Mutating a nanobody against a Puccinia graminis HPt domain-containing protein

Target, the HPt domain-containing protein of Puccinia graminis f. sp. tritici: MSSGIINSLIIAEIAQHGYDHLESVIRSYLSRSIPTIRELERLVETSEYERLAEEANFLKRIAASMGVTRVHVLSTSIAIQSKSNPLRHEHLQLVQQIRLLQRQNSRAEEELLHILSSRRRR

Starting nanobody, numbered sequentially along its chain: DVQLVESGGGLVHPGGSLRLSCAASGRTRYVRVMGWFRQAPGKDREFVAAINLNSGSTYYADSVQGRFTISRDNDKNSVYLQMNSLKPEDTAVYYCAAALRPTGVRDEVRYLYWGRGTQVTVSS

Predicted complex (target, then binder):
Amino acid sequence: MSSGIINSLIIAEIAQHGYDHLESVIRSYLSRSIPTIRELERLVETSEYERLAEEANFLKRIAASMGVTRVHVLSTSIAIQSKSNPLRHEHLQLVQQIRLLQRQNSRAEEELLHILSSRRRR
Amino acid sequence: DVQLVESGGGLVHPGGSLRLSCAASGRTRYVRVMGWFRQAPGKDREFVAAINLNSGSTYYADSVQGRFTISRDNDKNSVYLQMNSLKPEDTAVYYCAAALRPTGVRDEVRYLYWGRGTQVTVSS
Repeated sequence: MSSGIINSLIIAEIAQHGYDHLESVIRSYLSRSIPTIRELERLVETSEYERLAEEANFLKRIAASMGVTRVHVLSTSIAIQSKSNPLRHEHLQLVQQIRLLQRQNSRAEEELLHILSSRRRR
Repeated sequence: DVQLVESGGGLVHPGGSLRLSCAASGRTRYVRVMGWFRQAPGKDREFVAAINLNSGSTYYADSVQGRFTISRDNDKNSVYLQMNSLKPEDTAVYYCAAALRPTGVRDEVRYLYWGRGTQVTVSS
């Protein structure tokens, strides 16, 4: 069972369509989520909150569809806070949340890559 | 997203040389590592070489160490594989690949983007 990082029921549903499909979905998630988080890190440093909310909402959607639970929760919170016209204290909280988000997505990456390795046909 | 296009494959006699090229386009600013893998008929795809695009550090499979050289041209978003002293065992489809993380460069699963491959045939 996952440690709450990946929703195993969602992974199982995706896997019902075959390993090639599961691999494609996992690779699509990683290829989109990693650059998006790098962009969130940049946008918070430049206080571009409208764009920050847009990128966080994108990450929210793809994390939900992949069952990456902690990334989904954090990206939702970041999107909401970015729209609230953050004050200085709220800005610092956003920076901290994005750093935590990066760590949680890195943990998800390792778990997803492990799934691919353990399910490889060859 | 990132697209990779290989070129330079072909037929060569044992002891000969080839230079493979891989051009990257799209969202390349997030790419940290580019590398080469190869797959011979009936075998698993295997690591050949990689280069960290920021540090310039290079990595090679033991079977090609000393014979192959990976290099980069950041202005052209390209990497090259100079293959010298080619052997029949080097016959394979060679794939260019790209990763967004600088760790685990020998591990195929870390590479999220792949080219279509180019055939290298070393005929004795």

All structures and binding effects were computed rather than measured, and may be mistaken.

1. The first candidate changed binder Tyr30 to Glu in CDR1. The tyrosine had rested against target Pro35 and Arg38 and hydrogen-bonded to Glu39. Introducing this mutation raised the binder's predicted affinity. The glutamate kept the contact with target Pro35, formed salt bridges with Arg38 and Arg42, and made a backbone hydrogen bond to Arg38. Elsewhere, binder Arg101 gained a hydrogen bond to target Ser106, binder Tyr113 lost one to the backbone of target Ser31, and binder Arg45 came near target Arg120. Pairing an acid with neighbouring arginines probably supplied the gain. This candidate became the reference, the design to build on and compare against.

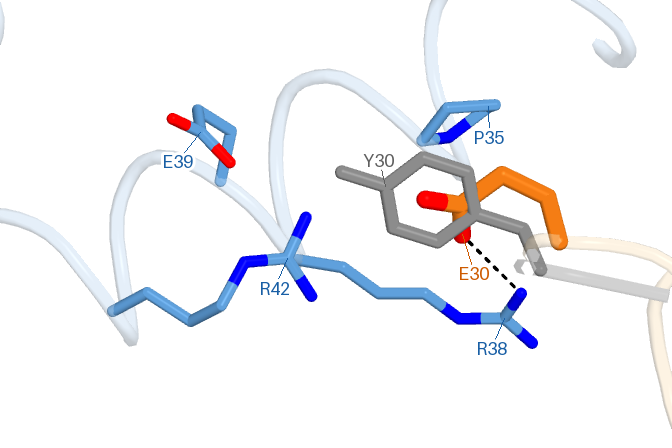
Binder Tyr30 (gray) to Glu (orange), with target Pro35, Arg38, Glu39 and Arg42 in blue. These views use one predicted model apiece and draw its polar contacts as dashes; the text goes by what most predictions agree on, which may be fewer bonds.

2. Binder Leu100 to Val shortened a CDR3 residue that lay against target Ser31, Ile34 and Pro35 and made a backbone hydrogen bond to Arg38. Following the mutation, the complex showed greatly impaired predicted binding, and the binder could not be placed reliably. Valine is also hydrophobic, but it branches closer to the backbone and may have failed to reach this surface.

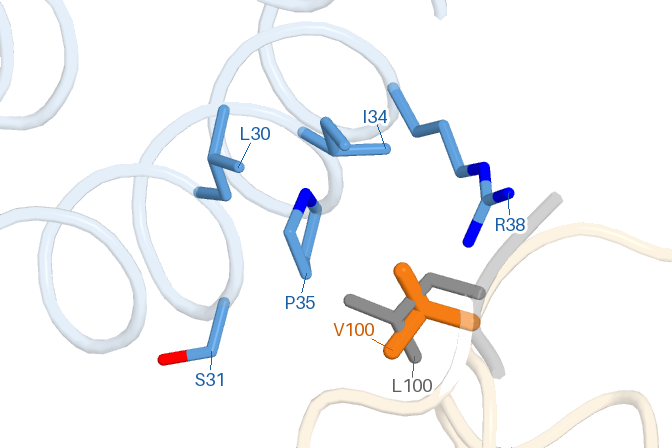
Binder Leu100 to Val, with target Leu30, Ser31, Ile34, Pro35 and Arg38.

3. Binder Tyr113 to Pro replaced a CDR3 ring that leaned on target Ser31. Against the target, the proline form was predicted to perform far worse than the reference. No dependable binding arrangement emerged. Proline restricts the backbone and lacks an amide hydrogen, so it may have distorted the loop as well as removing the aromatic contact.

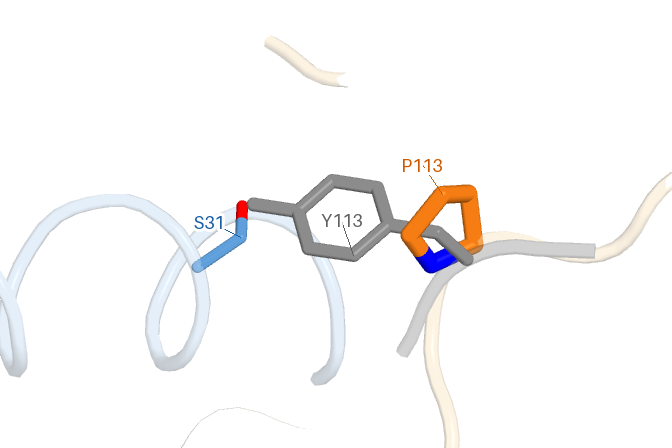
Binder Tyr113 to Pro, overlaid on the reference complex beside target Ser31.

4. Binder Leu112 to Ala trimmed a CDR3 side chain that sat against target Leu30 and Ser31. Introducing alanine sharply lowered the computed affinity and left the binder's position uncertain. A lone methyl group probably could not cover the patch of helix that leucine had shielded from water.

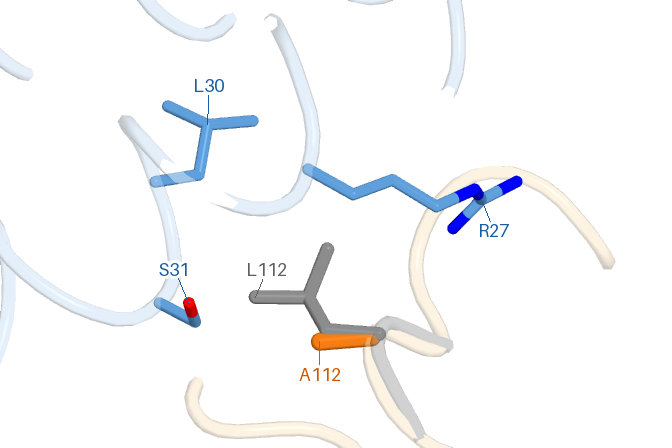
Binder Leu112 to Ala, overlaid on the reference complex near target Arg27, Leu30 and Ser31.

5. Binder Arg110 to Tyr altered a CDR3 residue that formed a salt bridge with target Glu110 and lay along target Leu113. Following the mutation, the modelled complex showed impaired binding. The nanobody docked differently, with the tyrosine against target Val73. Losing the charge pair may have made the original orientation less favorable, although the shift made it hard to blame any single contact.

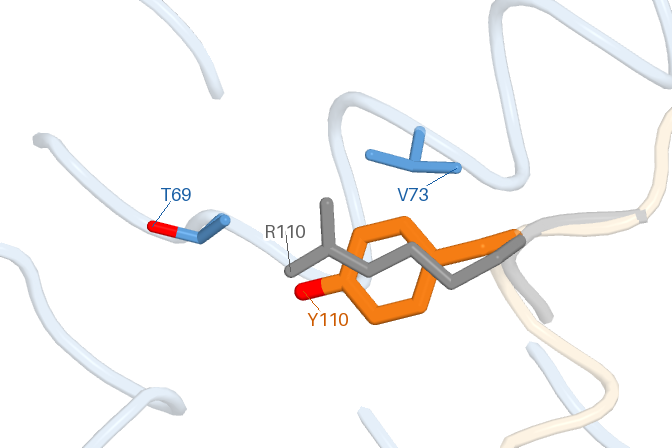
Binder Arg110 to Tyr near target Thr69 and Val73, with the reference binder overlaid on the candidate.

6. Binder Leu100 to Tyr put an aromatic ring where leucine had met target Ser31, Ile34 and Pro35, beside its backbone bond to Arg38. This form was predicted to bind far worse than the reference, and its placement on the target was unresolved. Together with the valine result, this suggested a site sensitive to shape, which leucine fitted better than either a shorter or a bulkier side chain.

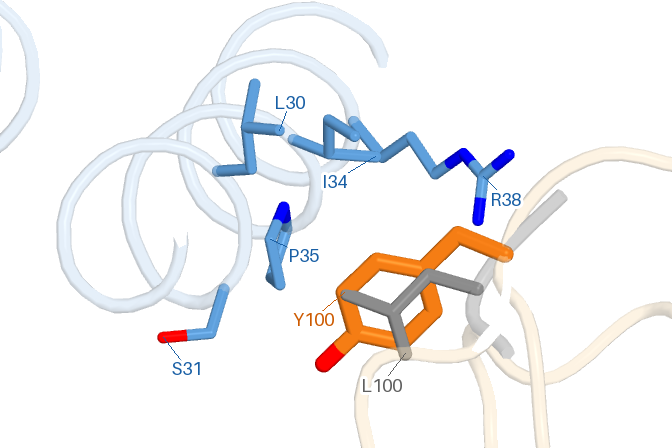
Binder Leu100 to Tyr, with target Leu30, Ser31, Ile34, Pro35 and Arg38.

7. Binder Leu112 to Thr brought a small polar residue to the contact with target Leu30 and Ser31. Introducing it greatly lowered the expected affinity, and no trustworthy model of the complex resulted. Threonine, like alanine, lacks leucine's reach and hydrophobic surface, which was plausibly the shortcoming of both.

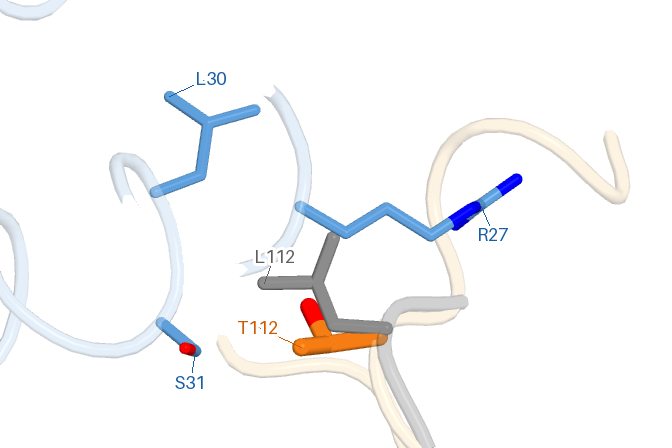
Binder Leu112 to Thr, overlaid on the reference complex near target Arg27, Leu30 and Ser31.

8. Binder Tyr113 to Ala removed the ring that rested on target Ser31. Following this mutation, predicted binding was impaired. Alanine made no consistent contact with the target, and framework Arg45 of the binder no longer lay near target Arg120. The ring's packing therefore seemed useful, while the heavier loss with proline may have reflected an added cost to the backbone.

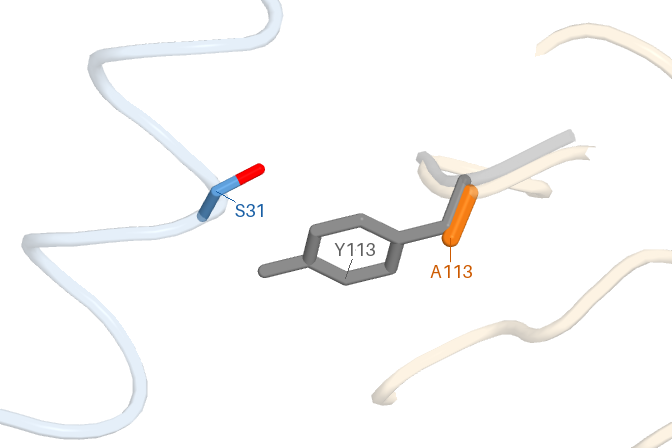
Binder Tyr113 to Ala, with target Ser31.

9. Binder Glu108 to Asp shortened a CDR3 acid that formed a salt bridge with target Arg120. Against the target, the aspartate form was predicted to perform better than the reference. The same salt bridge remained, so the contacts alone did not explain the gain. One possibility was that a shorter side chain gave up less freedom on pairing. The candidate became the reference, carrying Glu30 and Asp108.

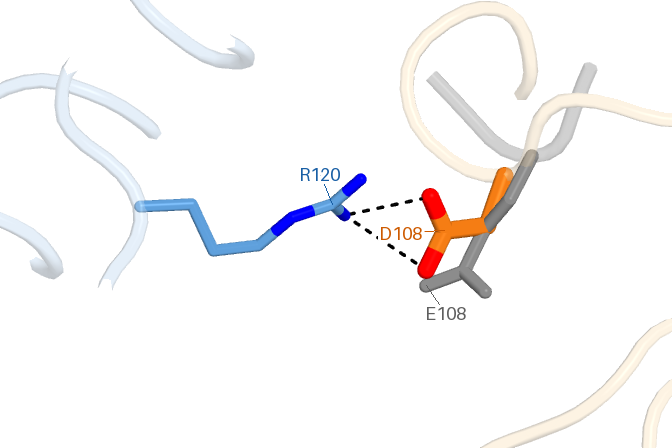
Binder Glu108 to Asp, with target Arg120.

10. Binder Arg101 to Phe changed a CDR3 residue that packed against target Ile34 and Glu109, formed a salt bridge with the latter, and lay near the like charge of Arg38. Introducing phenylalanine lowered the predicted affinity steeply, leaving no well-defined binding mode. A rigid, uncharged ring could not replace the salt bridge, which apparently mattered more than any relief from repulsion.

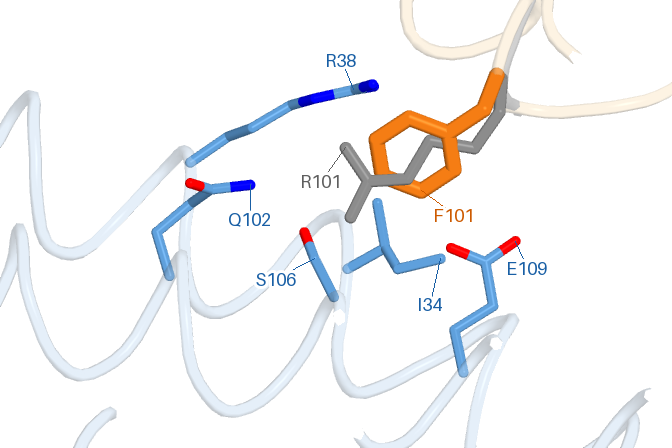
Binder Arg101 to Phe, with target Ile34, Arg38, Gln102, Ser106 and Glu109.

11. Binder Arg101 to His placed a polar ring where arginine had spanned target Ile34 and Glu109. Following the mutation, the complex showed weaker computed binding. Histidine still touched target Ile34 and hydrogen-bonded to Arg38 and Glu109, but the salt bridge was gone. These polar contacts probably compensated in part, consistent with a milder loss than phenylalanine had caused.

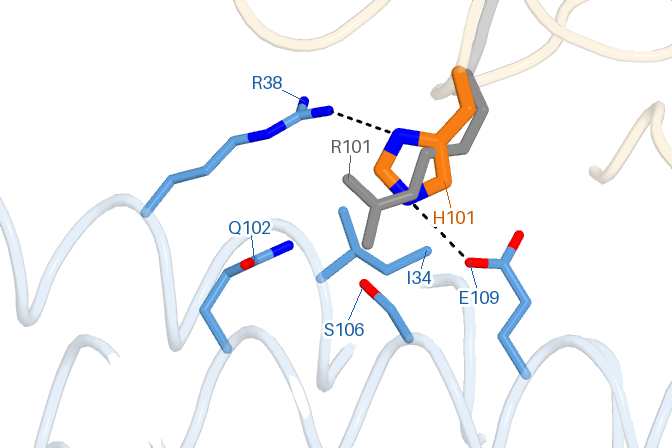
Binder Arg101 to His, with target Ile34, Arg38, Gln102, Ser106 and Glu109.

12. Binder Tyr111 to Phe took the hydroxyl from a CDR3 residue that only grazed target Arg27. The phenylalanine form was predicted to perform worse than the reference. It made a backbone hydrogen bond to target Arg27, so the contacts offered no clear reason for the loss. The hydroxyl may have served a purpose within the nanobody itself.

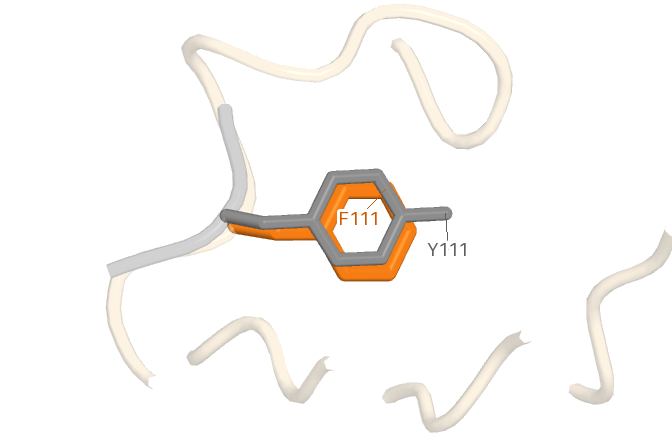
Binder Tyr111 to Phe, with no target residue near enough to be drawn.

13. Binder Arg32 to Gly removed a CDR1 side chain whose positive charge sat close to that of target Arg38. Introducing glycine greatly lowered the modelled affinity. It had no lasting target contact, and binder Arg29 and Arg101 were no longer close to target Arg42 and Arg38, respectively. Less repulsion should have helped, so these changes did not account for the result. Glycine may instead have loosened the loop.

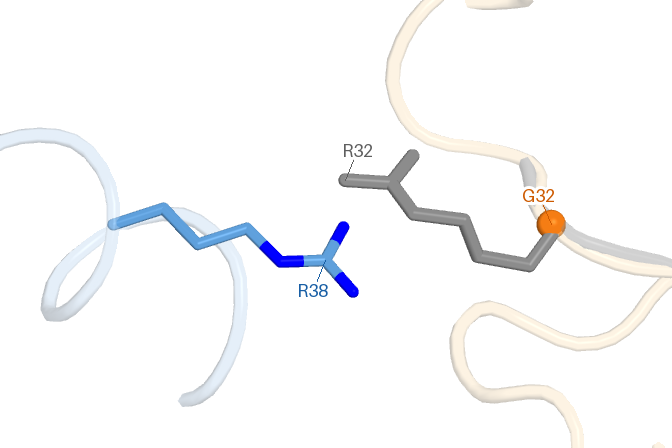
Binder Arg32 to Gly, with target Arg38.

14. Binder Tyr111 to Gly deleted the whole side chain of the residue that brushed target Arg27. Following the mutation, predicted binding was severely impaired, and the binder had no convincing position on the target. As with phenylalanine, the cost was out of proportion to tyrosine's faint contact, suggesting that its ring and hydroxyl helped hold CDR3 in shape.

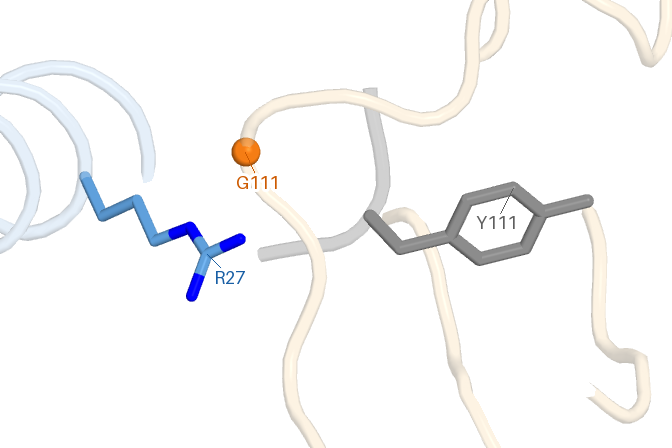
Binder Tyr111 to Gly, overlaid on the reference complex beside target Arg27.

15. Binder Arg101 to Ala cut back the side chain that lay on target Ile34 and paired with target Glu109. Against the target, the alanine form was expected to perform far worse than the reference. The complex could not be modelled with any certainty. Alanine offered neither reach nor charge, and the substitutions at this position together suggested that arginine was favored for combining the two.

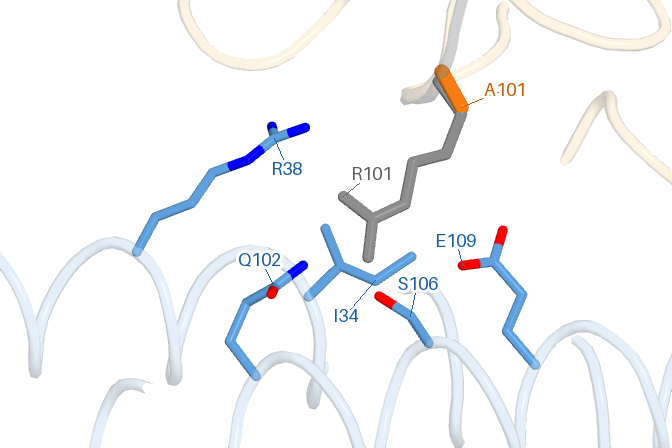
Binder Arg101 to Ala, overlaid on the reference complex near target Ile34, Arg38, Ser106 and Glu109.

16. Binder Glu30 to Lys reversed the charge of the CDR1 residue that touched target Pro35 and bridged to Arg38 and Arg42. Introducing lysine sharply lowered the predicted affinity, and no reliable docking was found. Attraction to the target's arginines had probably turned into repulsion, supporting the electrostatic explanation for glutamate's advantage over tyrosine.

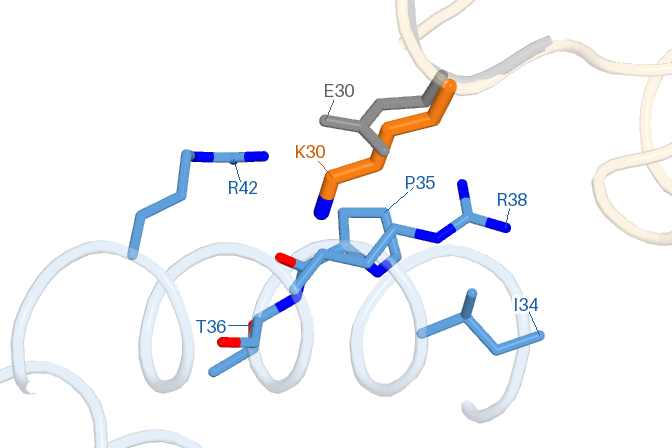
Binder Glu30 to Lys, overlaid on the reference complex near target Pro35, Arg38 and Arg42.

17. Binder Val109 to Leu lengthened a CDR3 side chain that only skimmed target Leu113, Leu116, Ser117 and Arg120. Following the mutation, the complex showed improved predicted binding. Leucine settled against target Leu116, Ser117 and Arg120, so its extra reach probably turned glancing contacts into closer packing. The mutation was kept in the reference.

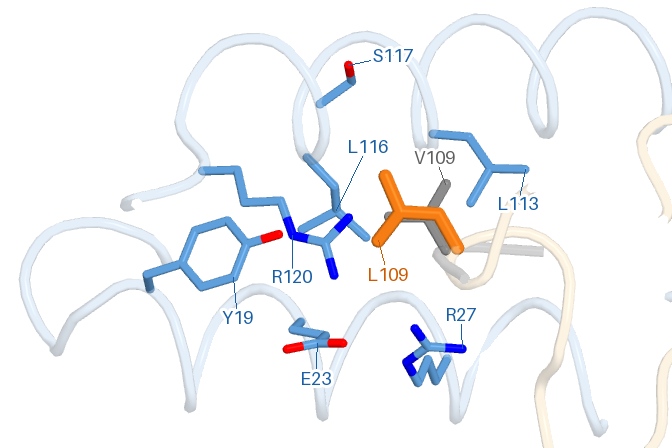
Binder Val109 to Leu, with target residues including Leu113, Leu116, Ser117 and Arg120.

The best design overall combined Tyr30 to Glu, Glu108 to Asp and Val109 to Leu. It was predicted to bind far better than the starting nanobody, and its interface was modelled with confidence.

Final sequence: DVQLVESGGGLVHPGGSLRLSCAASGRTREVRVMGWFRQAPGKDREFVAAINLNSGSTYYADSVQGRFTISRDNDKNSVYLQMNSLKPEDTAVYYCAAALRPTGVRDDLRYLYWGRGTQVTVSS

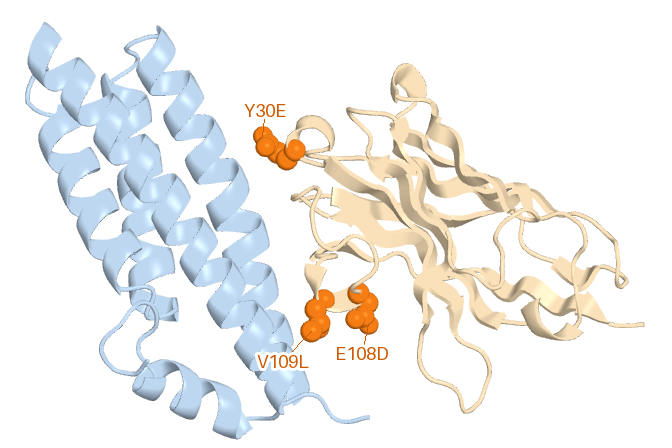
The final complex, with the target pale blue, the binder pale orange and the mutated side chains as orange spheres.

The predictions favored a binder that laid hydrophobic side chains on the target's helices and matched the charges around them. Much of the packing came from leucines in CDR3: binder Leu100 on target Ile34 and Pro35, binder Leu112 on target Leu30 and Ser31, and binder Leu109 on target Leu116, Ser117 and Arg120. Binder Tyr113 added an aromatic contact with target Ser31.

For charge, the models preferred an acid at binder position 30, facing target Arg38 and Arg42, and the shorter acid, aspartate, at position 108, facing target Arg120. They favored arginines at binder positions 101 and 110, paired with target Glu109 and Glu110, respectively. Binder Arg29 also formed a salt bridge with target Glu39, but its importance was untested.

On the binder, the predictions argued against a positive charge at position 30, a smaller or bulkier residue at 100, small residues at 112, alanine or proline at 113, and the loss of Arg101 or Arg110. They also favored keeping binder Arg32 and Tyr111, where glycine was very costly even though the original contacts looked unhelpful or faint.